Mutations in a minibinder against GTP cyclohydrolase

The target is GTP cyclohydrolase from Pseudomonadota.

Target sequence: MFIVSLSYKVSIDQVEAHLEGHIAWLKSAYQREILLASGRKVPRTGGVLLARGDRATLEACLAEDPFKIHDLADYEIVEFEPSIAAPGLEGLLE

Starting binder sequence: SEYVRELLRKSLRLIEEMREMIEEYGVPELENVVKSYRDVAEEFEDLAERIPRFSPEEAYERAQYMFFDVLEKKFYVELFVEKLVRERQ

Computed backbone of the complex, before any changes:
């Protein structure tokens, strides 16, 4: 399982120019079952993705993100192996 | 100001599309979807009422973040509606 941290390195105006394409990319990533969750950072300096699968598939998916293509953000990938989950979230352990 | 008005108009259109999807596909039992729509619609109404009280720079920033939030929420609604349509087939 992966945590992906996106950190904007351009102005919000430049991010907005590609936002609709980024949202379309997110939809594709969810439909492919690569993403489990995503959201904005607080404060709004970027975003966070929770992903499953193998690293090569994730990296190929991230390479298609308009924010990556246009170099709008830096991406950090943290891989971890979930060993404990809250009741009702046991699916994360599979 | 003209750009702020455009962002608010786009946001409102997306919120209306969310409502139409919820109504068309009859997903009242999907409380998370209905709540997502209701929450962002309320946030938009509050922002639209308060926007004239902000500085131009603050009005722009708030309108921009509202547009980001609405796009994300509409996408969330679309995921559930598309899943329901697929399951009904």
């Amino acid at each position: 399982m992966f945590i992906v941290s996106l950190s904007y390195k351009v102005s919000i105006d430049q991010v907005e120019a590609h936002l609709e394409g980024h949202i379309a990319w997110l939809k594709s990533a969810y439909q492919r079952e690569i993403l489990l969750a995503s959201g904005r950072k607080v404060p709004r300096t970027g975003g966070v993705l929770l992903a499953r699968g193998d690293r090569a598939t994730l990296e190929a998916c991230l390479a298609e993100d308009p924010f990556k293509i246009h170099d709008l953000a830096d991406y950090e990938i943290v891989e971890f192996e979930p060993s404990i989950a809250a009741p009702g979230l046991e699916g994360l352990l599979e | 100001s003209e750009y702020v008005r455009e962002l608010l108009r786009k946001s409102l259109r997306l919120i209306e599309e969310m409502r139409e999807m919820i109504e068309e596909y009859g997903v009242p039992e999907l409380e998370n979807v209905v709540k997502s729509y209701r929450d962002v619609a309320e946030e938009f109404e509050d922002l639209a009422e308060r926007i004239p009280r902000f500085s131009p720079e603050e009005a722009y920033e708030r309108a921009q973040y509202m547009f980001f939030d609405v796009l994300e929420k509409k996408f969330y609604v679309e995921l559930f509606v598309e899943k329901l349509v697929r399951e009904r087939q």

Every structure here is predicted, and every binding outcome is inferred from those predictions rather than measured.

1. What happens when the binder's third helix changes Y to F at position 65 and F to V at position 68? The variant is less likely to bind, by the model, so the starting design stays. Originally, Y65 rests against target R44, and F68 against target I12, E16 and L19. The variant cannot be placed reliably on the target. Valine may be too short to replace the ring, but the two mutations cannot be judged separately.

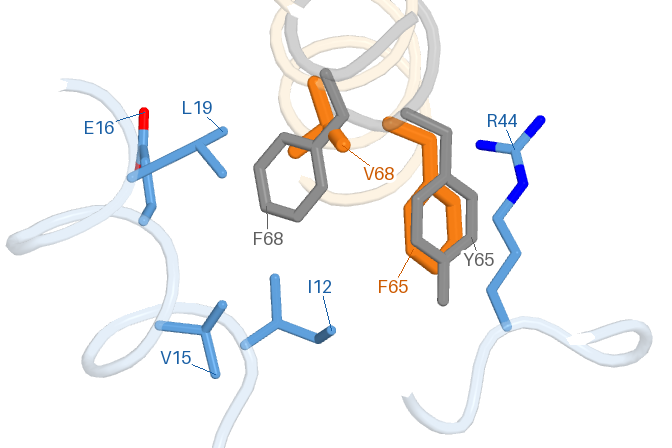
Y to F at position 65 and F to V at position 68 near target I12, V15, E16, L19 and R44, with old side chains gray, new ones orange and target residues blue. The close-ups each come from a single predicted structure, whose polar contacts are dashed; a bond that most other predictions lack is treated as absent in the text.

2. What comes of Y to Q at position 65 and F to Q at position 75, on the same helix? The model rates binding less likely, and neither is kept. In the starting design, Y65 meets target R44, while F75 covers target I23, L26, K27 and Y30. No dependable arrangement emerges for the variant. Polar glutamine probably suits that largely nonpolar patch poorly, although position 65 may share the blame.

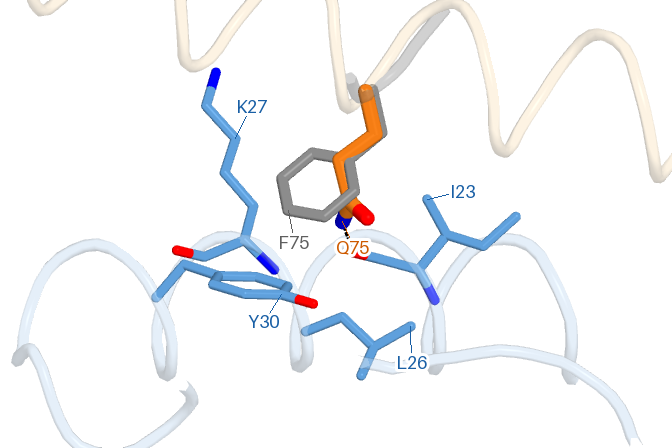
F to Q at position 75, with target I23, L26, K27 and Y30.

3. How does E to Q at position 72, also in the third helix, fare? By the model, it makes binding less likely, and it is dropped. E72 only grazes target I23, and the variant has no trustworthy placement. The mutation removes a negative charge with little change in size, but the contacts do not explain the result.

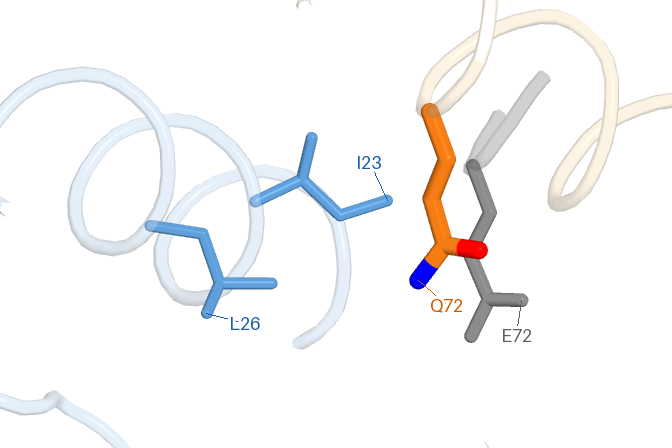
E to Q at position 72, beside target I23 and L26.

4. What does E to R at position 82 do, late in the third helix? Binding becomes less likely in the model, leaving the start as the best design so far. E82 forms a salt bridge with target K27 and a hydrogen bond with target Q31. Where the variant sits is uncertain, but reversing the charge plausibly turns attraction to that lysine into repulsion.

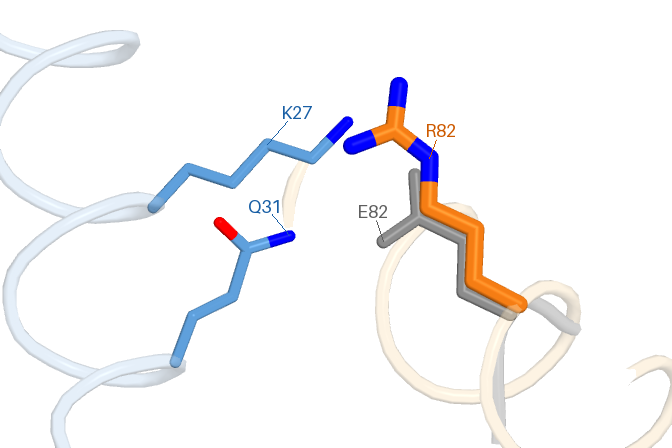
E to R at position 82 near target K27 and Q31, with the variant overlaid on the earlier design's pose.

5. What follows from Y to W at position 65? The design is far more likely to bind, by the model, and becomes the best design so far. Tyrosine touches only target R44, whereas tryptophan also reaches target Y8 and I12. Nearby, binder F68 trades target I12 and E16 for target H22 and F67, binder L71 gains target I23, and binder Y60 loses its hydrogen bond to target D13. The larger ring may help both by covering more surface and by shifting how the helix sits.

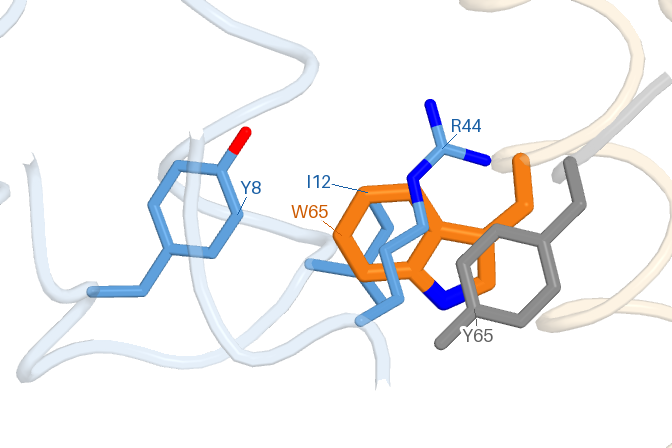
Y to W at position 65, with target Y8, I12 and R44.

6. How does the third helix take Y to N at position 60 and L to A at position 71? The model finds this variant less likely to bind than the best design so far, so both are discarded. Y60 brushes target D13 and E16, while asparagine makes no lasting contact. L71 lies against target L19 and I23, while alanine hardly reaches I23. Lost hydrophobic packing is a likely cause, though neither mutation is tested alone.

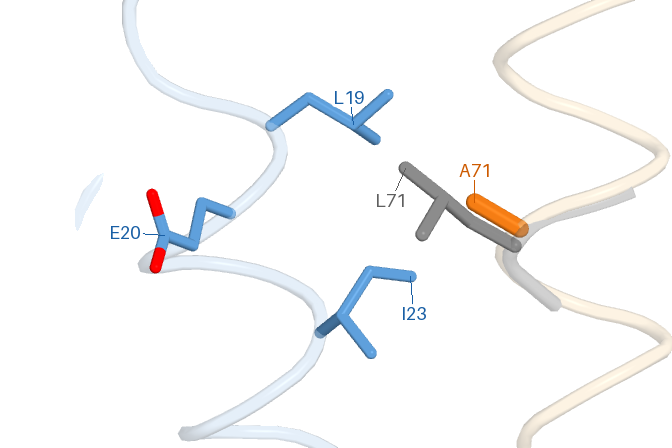
L to A at position 71, facing target L19, E20 and I23.

7. What about Y to H at position 3, in the first helix, with Q to F at position 64, in the third? Together they make binding more likely, by the model, and both are carried forward. Histidine preserves tyrosine's hydrogen bond and packing with target E16. F64 gives up glutamine's hydrogen bonds to target D13 and E16 and lies across target I12, V15 and E16. Binder L7 and Y60 gain packing, while binder F68 and E72 lose some. Burying nonpolar surface under the new ring may outweigh the lost bonds, but the credit belongs to the pair.

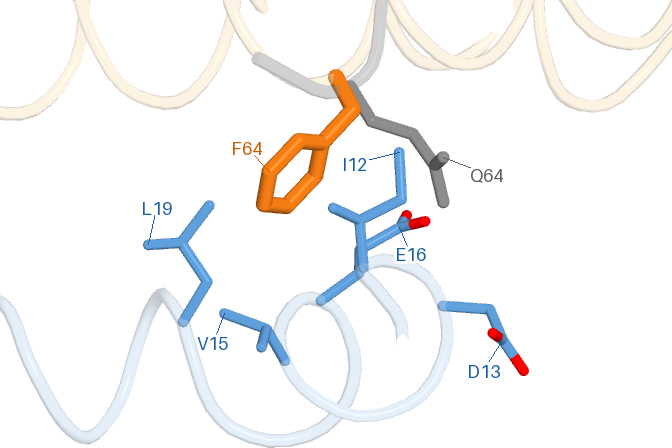
Q to F at position 64, with target I12, D13, V15, E16 and L19.

8. What is the effect of F to L at position 68 and E to Q at position 78, both in the third helix? The modelled likelihood of binding falls, and the pair is set aside. Leucine retains target L19 but exchanges target H22 and I23 for R40. Neutral Q78 loses the salt bridge to target K27 and finds no stable partner. Either loss could account for the decline.

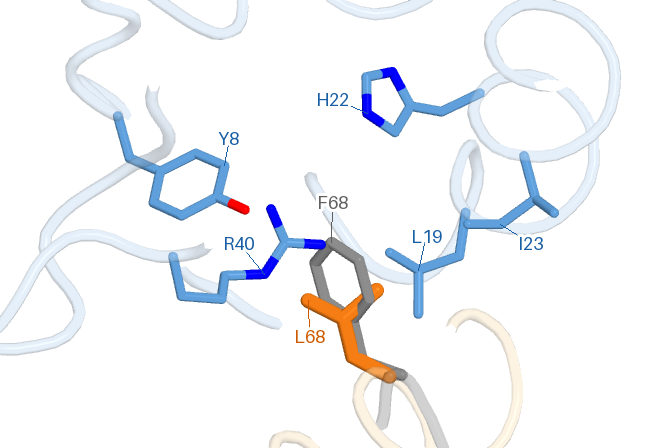
F to L at position 68, among target Y8, L19, H22, I23 and R40.

9. Where do W to D at position 65 and F to E at position 68 lead? They give a design the model considers less likely to bind, so the rings stay. W65 contacts target Y8, I12, R40 and R44, whereas aspartate keeps only R44, now with a salt bridge. E68 retains target L19, loses H22 and I23, and forms salt bridges with both target arginines. These charge pairs, even with a hydrogen bond from binder E82 to target Q31, apparently cannot replace both rings at once.

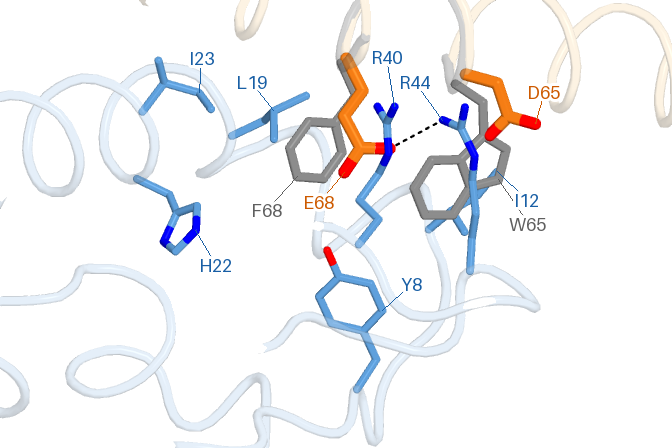
W to D at position 65 and F to E at position 68, with target Y8, I12, L19, H22, I23, R40 and R44.

10. How do W to K at position 65 and F to Y at nearby position 67 compare with the best design so far? The variant is about as likely to bind, by the model, and is not adopted. Of tryptophan's partners, lysine keeps only target R44. Y67 preserves packing against target L19 and E20 and adds a hydrogen bond to E20. Binder F75 also gains target I23, and binder E82 bonds to target Q31. These gains may offset losing the tryptophan.

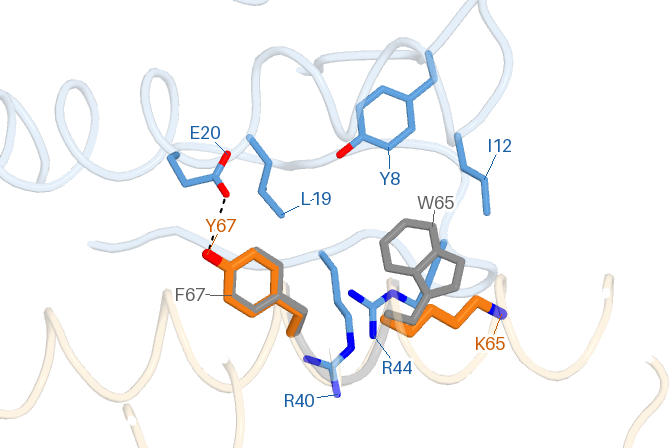
W to K at position 65 and F to Y at position 67, with target Y8, I12, L19, E20, R40 and R44.

11. What results from R to N at position 50, in the second helix, and F to R at position 67? The model sees little difference in the chance of binding, and neither is retained. Position 50 has no consistent target contact either way. R67 loses target L19 but forms a salt bridge with target E20, while binder L7 leaves target E16. Charge pairing seems to compensate for the lost packing.

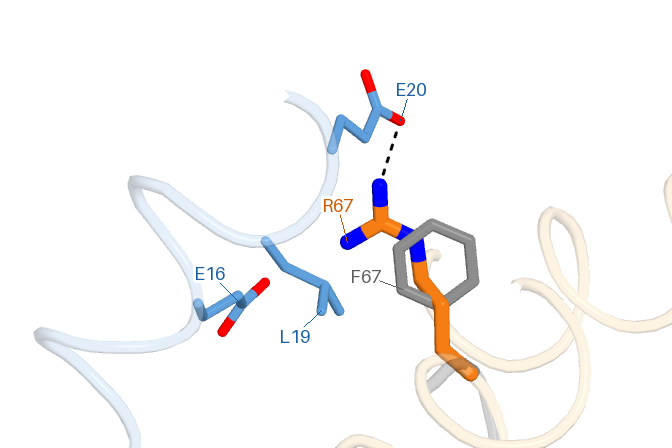
F to R at position 67, near target E16, L19 and E20.

12. What happens with F to R at position 68 alone? Binding is about equally likely in the model, so phenylalanine remains. Arginine keeps target L19, loses H22 and I23, and hydrogen-bonds to target Y8. Binder E72 and F75 pick up target I23, and binder E82 bonds to target Q31. Arginine's long carbon chain may supply some of the ring's packing while its tip finds a polar partner.

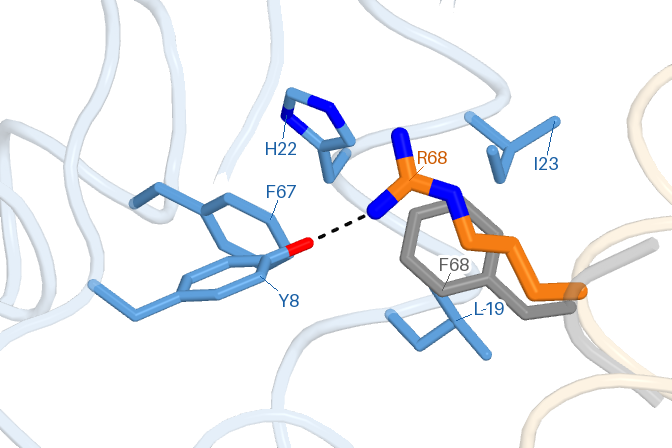
F to R at position 68, with the target's Y8, L19, H22, I23 and F67.

13. How does the design respond to P to D at position 28, in a loop, and Y to R at position 60? Its modelled likelihood of binding stays about level, and neither is carried forward. Position 28 holds no regular contact with the target before or after. Y60 lies against target I12, D13 and E16 and hydrogen-bonds to E16. Arginine keeps I12 and forms salt bridges with both acids, apparently an even exchange.

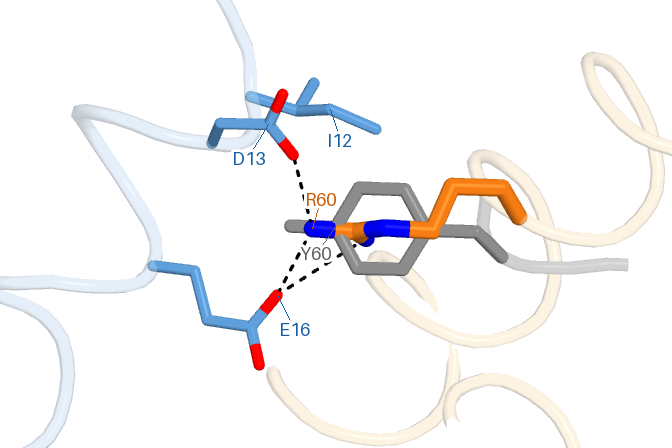
Y to R at position 60, beside target I12, D13 and E16.

14. What does E to M at position 61, in the third helix, bring? By the model, the design is about as likely to bind as before, and glutamate stays. Both side chains lean on target I12. Binder F68, E72 and E82 gain contacts with target R40, I23 and Q31, respectively, so added contacts need not improve the prediction.

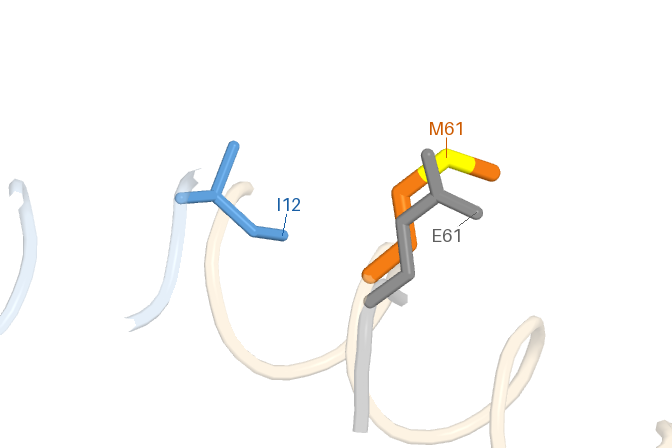
E to M at position 61, next to target I12.

15. And what of E to R at position 61? The chance of binding is essentially unchanged in the model, and the mutation is left out. Arginine touches target I12 just as glutamate does. Since acidic, nonpolar and basic residues fare alike, charge probably matters little here.

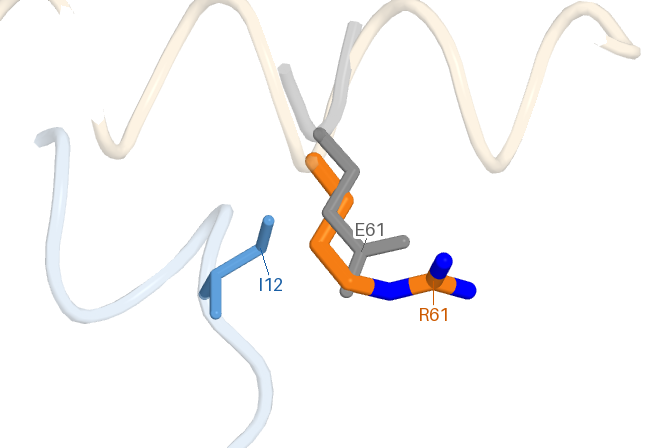
E to R at position 61, next to target I12.

16. What comes of K to Y at position 10, in the first helix, and F to M at position 75? The model judges this variant more likely to bind, making it the best design so far. Y10 replaces lysine's salt bridge to target E20 with a hydrogen bond and packing. M75 keeps target L26, K27 and Y30 and adds I23. Binder L71, L79 and E82 gain contacts with target E20, K27 and Q31, respectively. Flexible, nonpolar methionine may fit this patch more closely, but its contribution cannot be separated from tyrosine's.

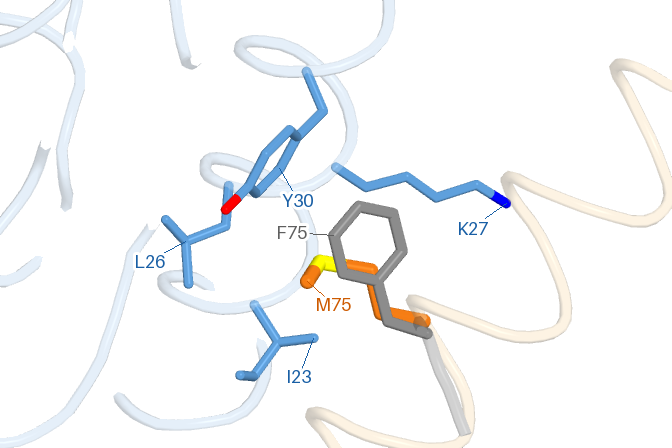
F to M at position 75, with target I23, L26, K27 and Y30.

17. How do Y to R at position 60 and W to D at position 65 fare together? They leave binding about as likely, by the model, and are not kept. R60 retains target I12 and replaces tyrosine's contacts at target D13 and E16 with salt bridges. W65 now lies against target R40 and R44, whereas aspartate engages only R40, through packing, a salt bridge and a backbone hydrogen bond. Binder F67 gains target E16, while binder E61 loses target I12 and binder E72 loses its salt bridge to target R40. In this setting, complementary charges seem able to stand in for the two rings.

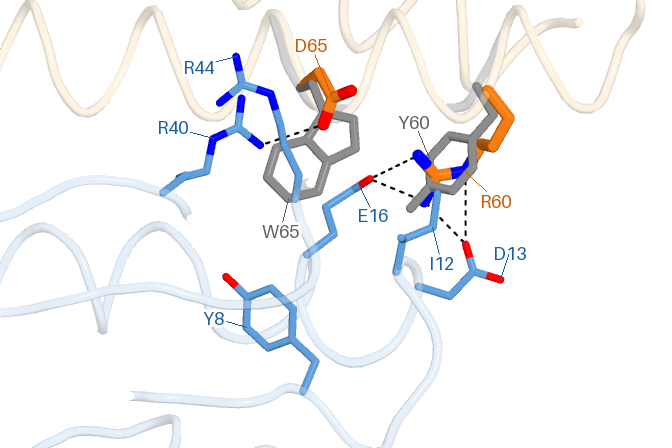
Y to R at position 60 and W to D at position 65, with target Y8, I12, D13, E16, R40 and R44.

The best design overall comes from trial 16 and is far more likely to bind than the start, by the model. It carries Y to H at position 3, K to Y at position 10, Q to F at position 64, Y to W at position 65 and F to M at position 75.

Final binder sequence: SEHVRELLRYSLRLIEEMREMIEEYGVPELENVVKSYRDVAEEFEDLAERIPRFSPEEAYERAFWMFFDVLEKKMYVELFVEKLVRERQ

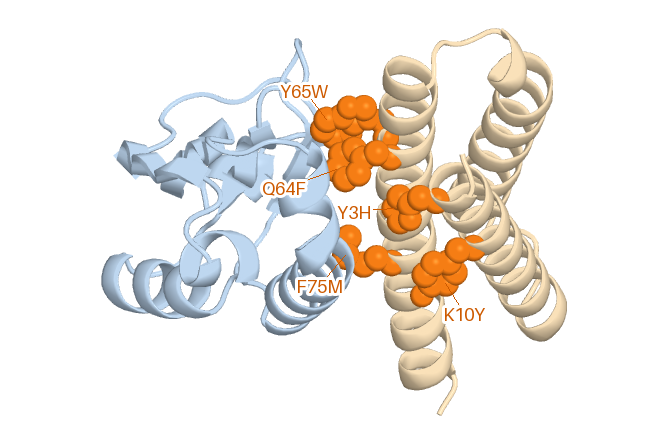
The final complex, with the target pale blue, the binder pale orange and side chains that differ from the start as orange spheres.

The predictions favor a binder whose third helix presents a broad nonpolar face: F64 against target I12 and V15, F68 and L71 against target L19 and I23, and M75 and L79 around target K27 and Y30. From the first helix, H3 and Y10 supply hydrogen bonds to target E16 and E20. Tryptophan at position 65, beside target R40 and R44, is the only gain traced to a single mutation, although lysine or aspartate there holds level in certain pairs.

Around that face, the predictions favor acids opposite basic residues, with binder D69 and E72 at target R40, and binder E78 and E82 at target K27. Binder positions 60, 61, 67 and 68 accept arginine without clear benefit. The model disfavors glutamine at position 72 and arginine at position 82. On the weaker evidence of paired mutations, it also disfavors smaller side chains at positions 68 and 71, glutamine at position 75 or 78, and acids at positions 65 and 68 together.